Interviewer: The target is a DUF4437 domain-containing protein from Gammaproteobacteria: MKKFILLIASIIFSQALHAADDIKSVVLKEEKKQFVTVMDPIQFADVYGDASTKSYGRFGKFPANFETPMHVHSHGYRAIVVKGLMTNPFGDEKNAPVMKPGSFWSVKAGDNHKTACVSDVSCEFFVYSEHSFDFKVVDEK

The starting binder is a nanobody: QLQLVESGGGLVQAGGSMRLSCAASRNVIDDEMGWHRQAPGKQRELVAKIYDGKTYYADSVKGRFTISRDNTKNTVYLQMNSLKVEDTAVYYCAAIEIKSFTPYWGQGTQVTVSS

Backbone model:
């Protein structure tokens, strides 16, 4: 019984490690970022993964004074402000904190929110998730 | 995981016409489809795009190039008329999966316009 239990535990542990260990060694210099307009005026520069189907990490760029519509995602994400001043109000939040470069935010799956660049210069952020990305606009009534 | 395959490129005389095709590996009705080009030593530039029945053309090709799509064949076309030597480039099909904000690119097809 102890040998059989140890073998099962080893197999489960090994599979979990392989699933989590798909990170590749990479350096991406700032000037090598390739921003693509993915929904005007929103741009992304991909770094790793595949946002359509898998885990991902990518830079997002918003022009100055741009706010998304109210929306939700099927999976949560984490983000860090790189440039500019940003807000991420949830639901009907009126006084969302202004986030300077180095600030962090996260969004839970299904949470209504907006994301905004509130500075007079463009904003950039890095967004990453262990799950795929989607963008579903929620009608404001 | 979207695959895009361009065809129809090659050599053409200035003033001539050429049609590029882009076959998609899945239904692309909800994607923004487009054509970009890259001439030697230049940055890749947007040539034309189509989404939700609306089209855009770069000023350098407006009136000469037409983008169209056939959603039943998952295919996008670029009709290029009145070709100029300056149109010589590698032409890339692009798809933006709007749902996920994810771009996909074909491998490109060479268009060479000789005087």
């Amino acid at each position: 019984m102890k040998k059989f239990i140890l073998l099962i535990a080893s197999i489960i542990f090994s599979q979990a490690l392989h699933a989590a260990d798909d990170i590749k060694s990479v350096v991406l210099k700032e000037e090598k970022k390739q921003f693509v307009t993915v929904m005007d005026p929103i741009q992304f520069a991909d770094v790793y993964g595949d946002a359509s189907t898998k885990s991902y990490g990518r830079f997002g760029k918003f022009p100055a004074n741009f706010e998304t519509p109210m929306h939700v995602h099927s999976h949560g994400y984490r983000a860090i402000v790189v440039k500019g001043l940003m807000t991420n109000p949830f639901g009907d939040e009126k006084n969302a904190p202004v986030m300077k470069p180095g600030s962090f935010w996260s969004v839970k799956a299904g949470d209504n929110h907006k994301t905004a660049c509130v500075s007079d210069v463009s904003c950039e952020f890095f967004v990453y998730s262990e799950h795929s990305f989607d963008f579903k606009v929620v009608d404001e009534k | 995981q979207l695959q895009l395959v361009e065809s129809g490129g090659g050599l053409v005389q200035a003033g001539g016409s050429m049609r590029l095709s882009c076959a998609a590996s899945r239904n692309v009705i909800d994607d923004e489809m487009g054509w970009h080009r890259q001439a030697p030593g230049k940055q890749r530039e947007l040539v034309a795009k189509i989404y939700d029945g609306k089209t855009y053309y770069a000023d350098s090709v407006k009136g000469r190039f037409t983008i169209s799509r056939d959603n039943t064949k998952n295919t996008v076309y670029l009709q290029m008329n009145s070709l100029k030597v300056e149109d010589t480039a590698v032409y890339y099909c692009a798809a933006i999966e709007i749902k996920s904000f994810t771009p996909y690119w074909g491998q490109g097809t060479q268009v060479t316009v000789s005087s």

Where do they meet?

Designer: All structures and binding outcomes here are computed, not measured. Numbering runs sequentially along each chain. The binder's CDR3 loop covers a hydrophobic target patch of Val36, Val38, Met39, Ile42, Phe44, Phe133 and Phe135, beside polar Ser52 and Arg58. Each design modifies the best so far, the parent.

Interviewer: Binder Phe101 to Val with Tyr104 to Asp: keep or toss?

Designer: Phe101 touches most of that patch, and Tyr104 hydrogen-bonds to target Ser52. Toss; predicted binding worsens sharply. No reliable pose emerges, and neither replacement can be blamed alone.

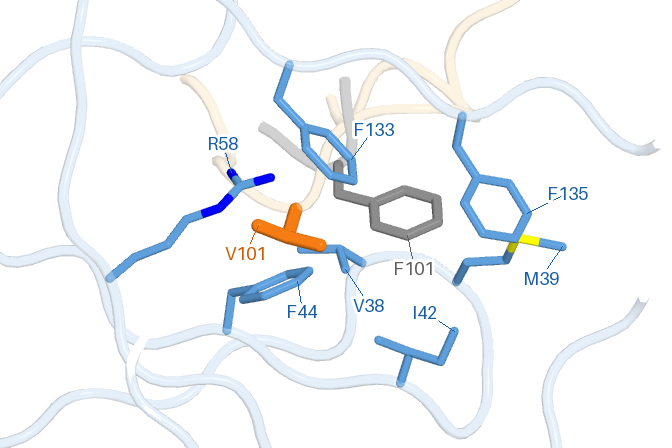
Phe101 to Val on the parent's pose, near target Val38, Phe44 and Phe135, with the old side chain gray, the new orange and target residues blue. Here and below, any dashes link polar atoms that lie close in one sampled model; the text goes by what most predictions agree on, which may be fewer bonds.

Interviewer: Ile96 rests against target Val38. What does Ile96 to Trp bring?

Designer: Decline, predicted to be large. The binder has no convincing placement; perhaps the indole is too bulky here.

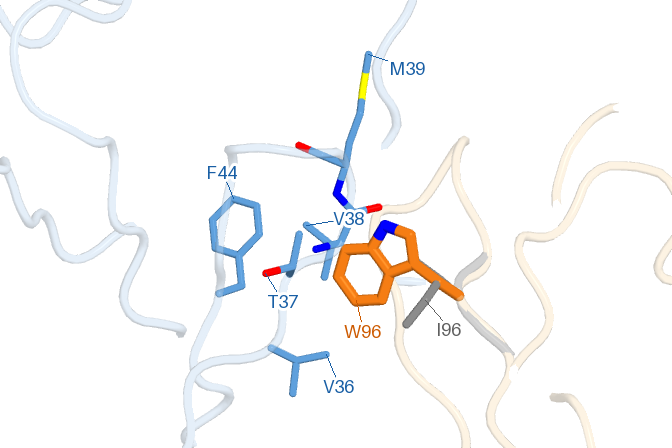
Ile96 to Trp on the parent's pose, near target Val36 and Val38.

Interviewer: What is expected of Ile96 to Leu with Thr102 to Arg?

Designer: The originals touch target Val38 and Ser52, respectively. Binding is expected to diminish greatly, with no dependable pose to explain why.

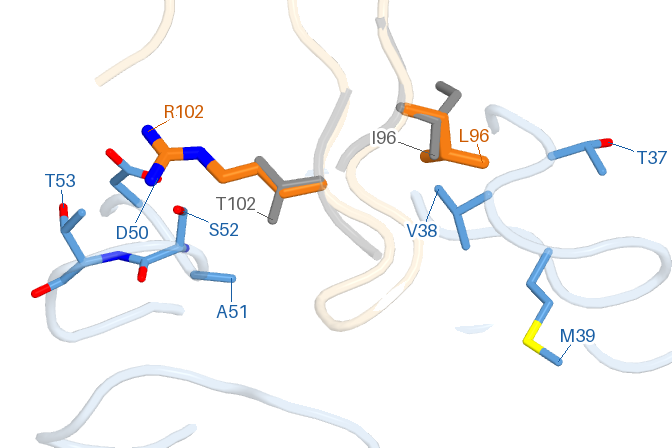
Ile96 to Leu and Thr102 to Arg on the parent's pose, near target Val38 and Ser52.

Interviewer: Ser100 to Trp with Phe101 to Val: keep or toss?

Designer: Ser100 touches target Ser52, Phe101 covers the patch, and both backbones hydrogen-bond to target Arg58. Toss; modelled binding is far worse. The pose is uncertain, and either replacement could be responsible.

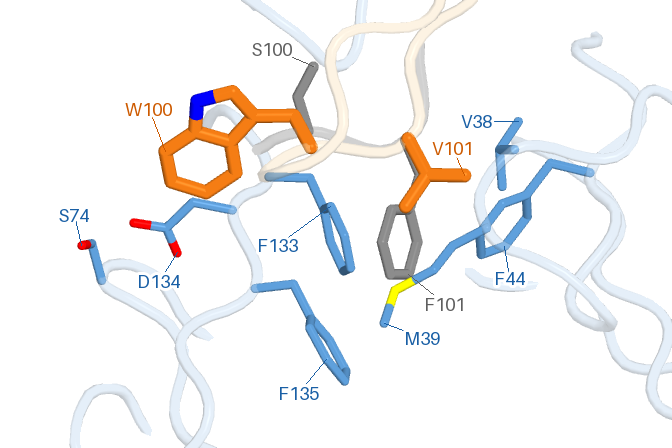
Ser100 to Trp and Phe101 to Val on the parent's pose, near target Phe133 and Phe135.

Interviewer: And Phe101 to Ser alone?

Designer: Decline, a steep predicted one, without a trustworthy pose. Small, polar serine probably cannot replace the ring's hydrophobic packing.

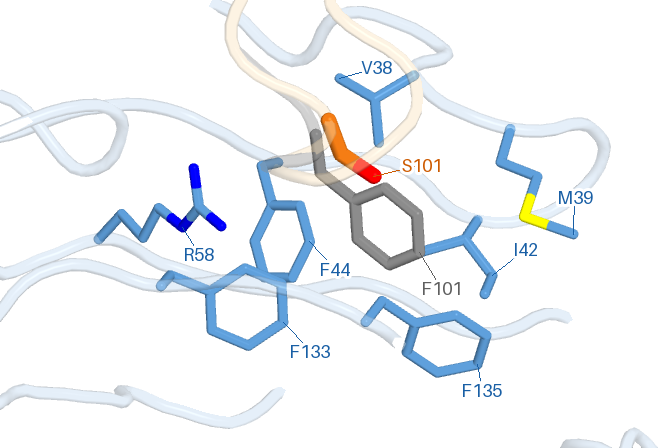
Phe101 to Ser on the parent's pose, near target Met39, Phe44 and Phe133.

Interviewer: At that same patch, what should Phe101 to Met do?

Designer: It is expected to enhance binding, and this becomes the parent. Met101 retains target Val38, Met39, Phe44, Phe133 and Phe135, plus the backbone bond to Arg58. Its flexible hydrophobic chain may fit more comfortably than a rigid ring.

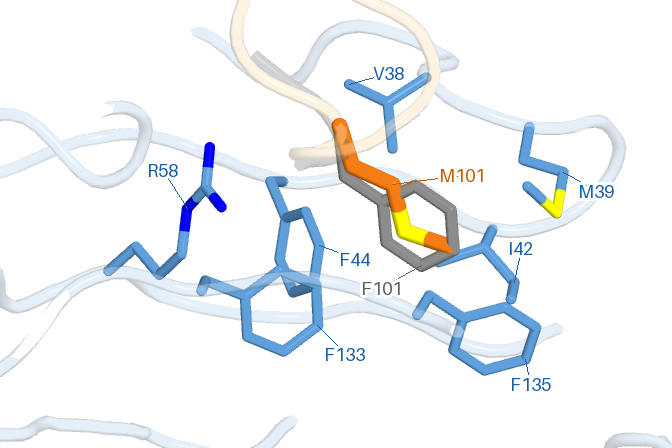
Phe101 to Met among target Val38, Met39, Phe44, Phe133 and Phe135.

Interviewer: Ile98 only grazes target Val38. Ile98 to Phe: keep or toss?

Designer: Either; predicted binding is about the same, so the parent stays. The ring settles against that valine, apparently adding little here.

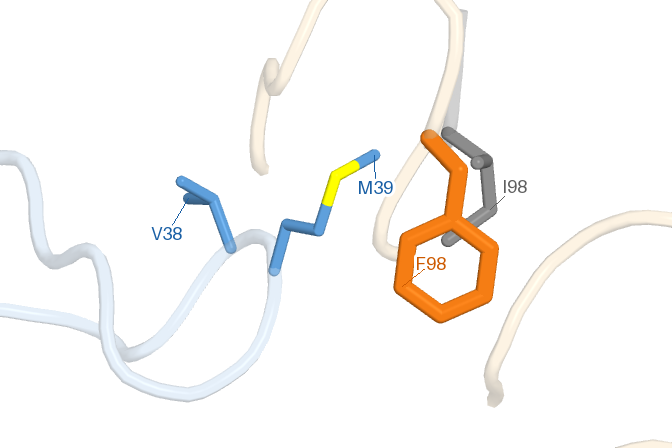
Ile98 to Phe beside target Val38 and Met39.

Interviewer: How would you sum up Ile96 to Tyr with Tyr104 to Phe?

Designer: Ile96 meets target Val38, and in this parent Tyr104 hydrogen-bonds to target Asp50. A large computed decline, with no credible pose. Crowding at 96 or the missing hydroxyl at 104 might contribute.

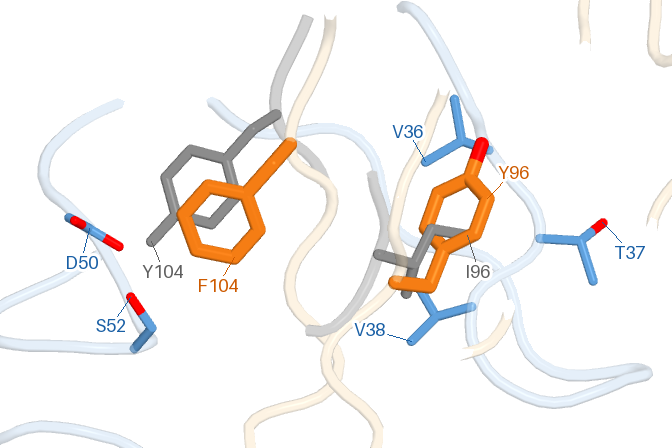
Ile96 to Tyr and Tyr104 to Phe near target Val38, Asp50 and Ser52.

Interviewer: Ser100 contacts target Ser52 and Arg58. What is the expected effect of Ser100 to Tyr?

Designer: Much weaker predicted binding. Tyr100 touches target Ser52 and Asp134 but loses the backbone bond to Arg58, while binder Glu97 loses its bond to target Ser52. The large ring probably displaces the loop.

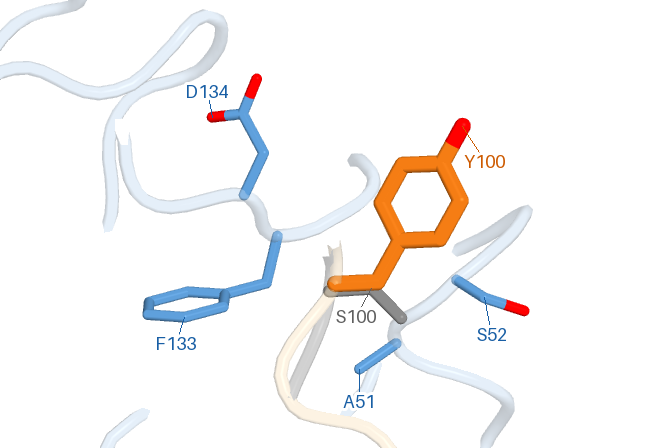
Ser100 to Tyr near target Ser52 and Asp134.

Interviewer: Lys99 to Arg with Met101 to Leu: keep or toss?

Designer: Lys99 bonds backbone to backbone with target Phe135, and Met101 occupies the patch. Either; modelled binding hardly moves, and the parent stays. Both replacements preserve those contacts, plausibly because the bond needs only backbone and leucine is similarly hydrophobic.

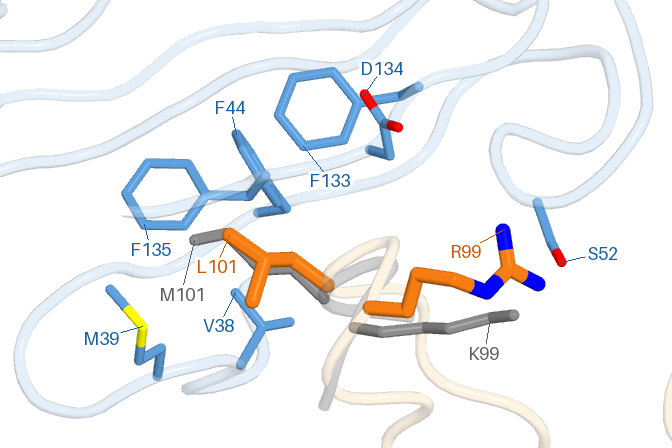
Lys99 to Arg and Met101 to Leu near target Phe44, Phe133 and Phe135.

Interviewer: A verdict on Asp31 to Leu with Tyr104 to Trp? Asp31, in CDR1, has no stable target contact, while Tyr104 bonds to target Asp50.

Designer: Improvement, as predicted binding goes, and both enter the parent. Leu31 makes no lasting contact, and Trp104 trades that bond for packing against target Ser52. Binder Thr102 gains a bond to that serine's backbone and Pro103 reaches target Asp46, though binder Glu97 loses its bond to the serine. The indole may reseat the loop, but its contribution isn't isolated.

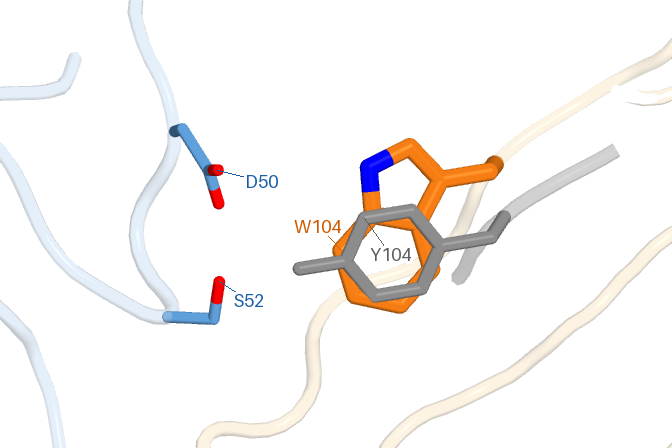
Tyr104 to Trp beside target Asp50 and Ser52.

Interviewer: What is expected from Thr102 to Asn with Trp104 to Tyr?

Designer: Both current residues lean on target Ser52, with Thr102 bonding to its backbone. Binding is expected to diminish. Asn102 touches target Ala51 and Ser52, bonding to the alanine's backbone, and Tyr104 bonds to the serine. Lost indole packing may outweigh these bonds, though the replacements come together.

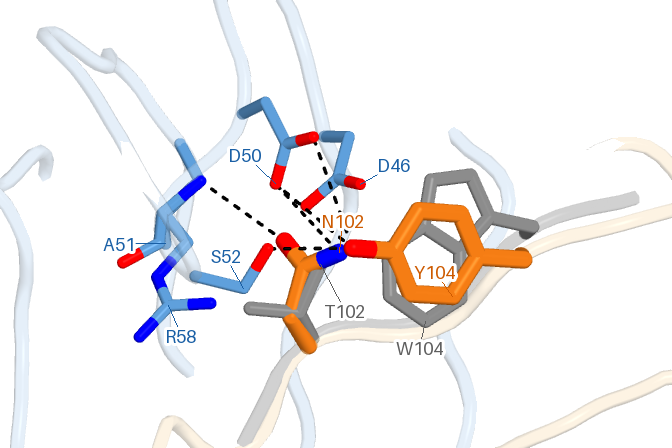
Thr102 to Asn and Trp104 to Tyr near target Ala51 and Ser52.

Interviewer: Ile96 to Leu with Ile98 to Val: keep or toss?

Designer: Ile96 presses on target Val38, which Ile98 just brushes. Toss; predicted binding falls sharply, leaving no reliable pose. Both designs containing Leu96 fare badly, suggesting that isoleucine's branching matters, although neither isolates it.

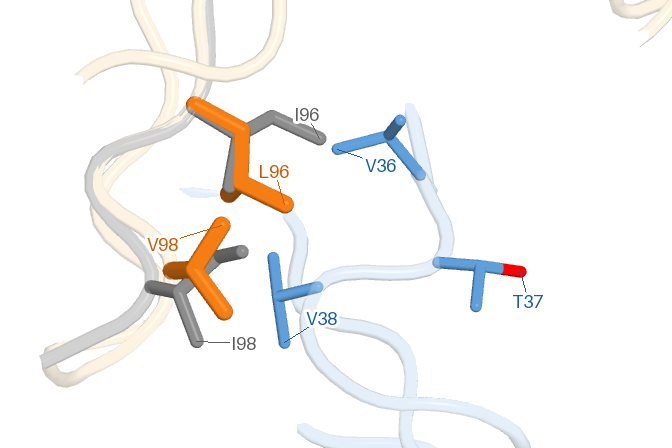
Ile96 to Leu and Ile98 to Val on the parent's pose, near target Val36 and Val38.

Interviewer: Briefly, what comes of Ile98 to Phe with Thr102 to Asn?

Designer: Ile98 skims target Val38, and Thr102 bonds to the backbone of target Ser52. A predicted improvement, making this the parent. Phe98 lies against target Val38, Asn102 shifts the backbone bond to target Ala51, and binder Trp104 gains a bond to target Asp50. Both replacements appear in earlier designs that bring no gain, so the benefit may depend on their pairing or on Trp104.

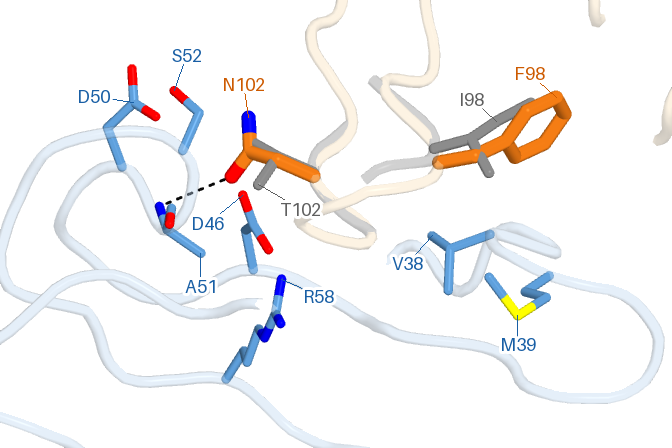
Ile98 to Phe and Thr102 to Asn near target Val38, Ala51 and Ser52.

Interviewer: What effect is expected of Val28 to Ile with Asn102 to Thr?

Designer: Val28, in CDR1, has no persistent target contact, and Asn102 bonds to target Ala51. Essentially no effect is expected, so the parent stays. Ile28 remains uninvolved, Thr102 bonds to target Ser52 again, and binder Trp104 loses its bond to target Asp50, which therefore seems dispensable.

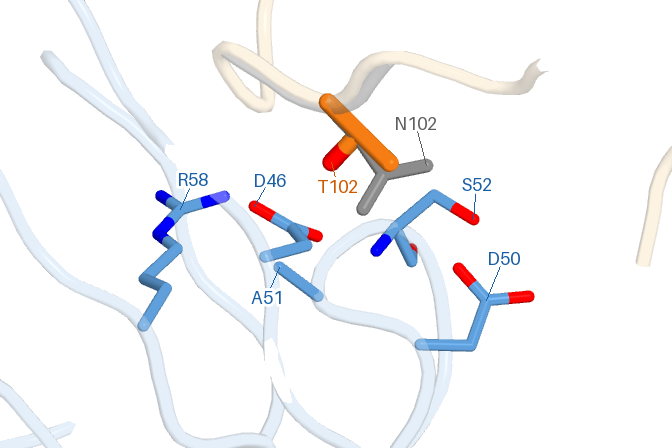
Asn102 to Thr near target Asp50, Ala51 and Ser52.

Interviewer: Which design is best overall?

Designer: The one carrying Asp31 to Leu, Ile98 to Phe, Phe101 to Met, Thr102 to Asn and Tyr104 to Trp: QLQLVESGGGLVQAGGSMRLSCAASRNVIDLEMGWHRQAPGKQRELVAKIYDGKTYYADSVKGRFTISRDNTKNTVYLQMNSLKVEDTAVYYCAAIEFKSMNPWWGQGTQVTVSS

It is predicted to bind far better than the start. Its confidently modelled interface also includes binder framework residues: Arg44 bonds to target Gln34, and Trp105 touches target Val36.

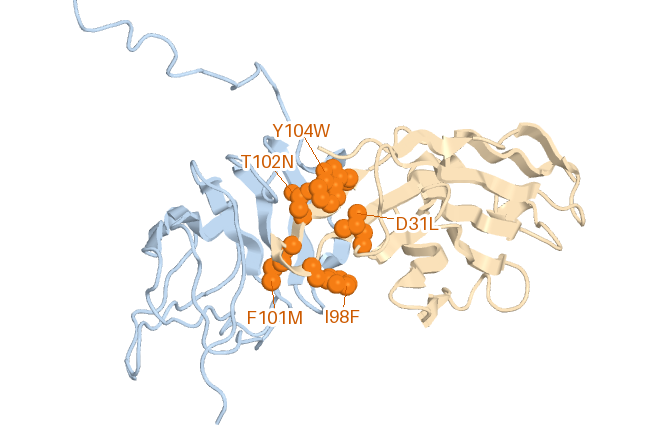
The whole final complex, target pale blue and binder pale orange, with side chains that differ from the start as orange spheres.

Interviewer: What does this target want from a binder?

Designer: The predictions favor a CDR3 that combines hydrophobic packing with backbone hydrogen bonds. Position 101 suits methionine, and apparently leucine, against the hydrophobic patch. Isoleucine at 96 holds target Val36 and Val38, with room for phenylalanine at 98. Lysine or arginine at 99 preserves the backbone bond to target Phe135, and small serine at 100 preserves the one to target Arg58. Along the target's Asp46 to Ser52 stretch, they favor asparagine or threonine at 102 and tryptophan at 104, flanking the unvaried Pro103. They disfavor bulky aromatics at 96 or 100, and serine, probably also valine, at 101.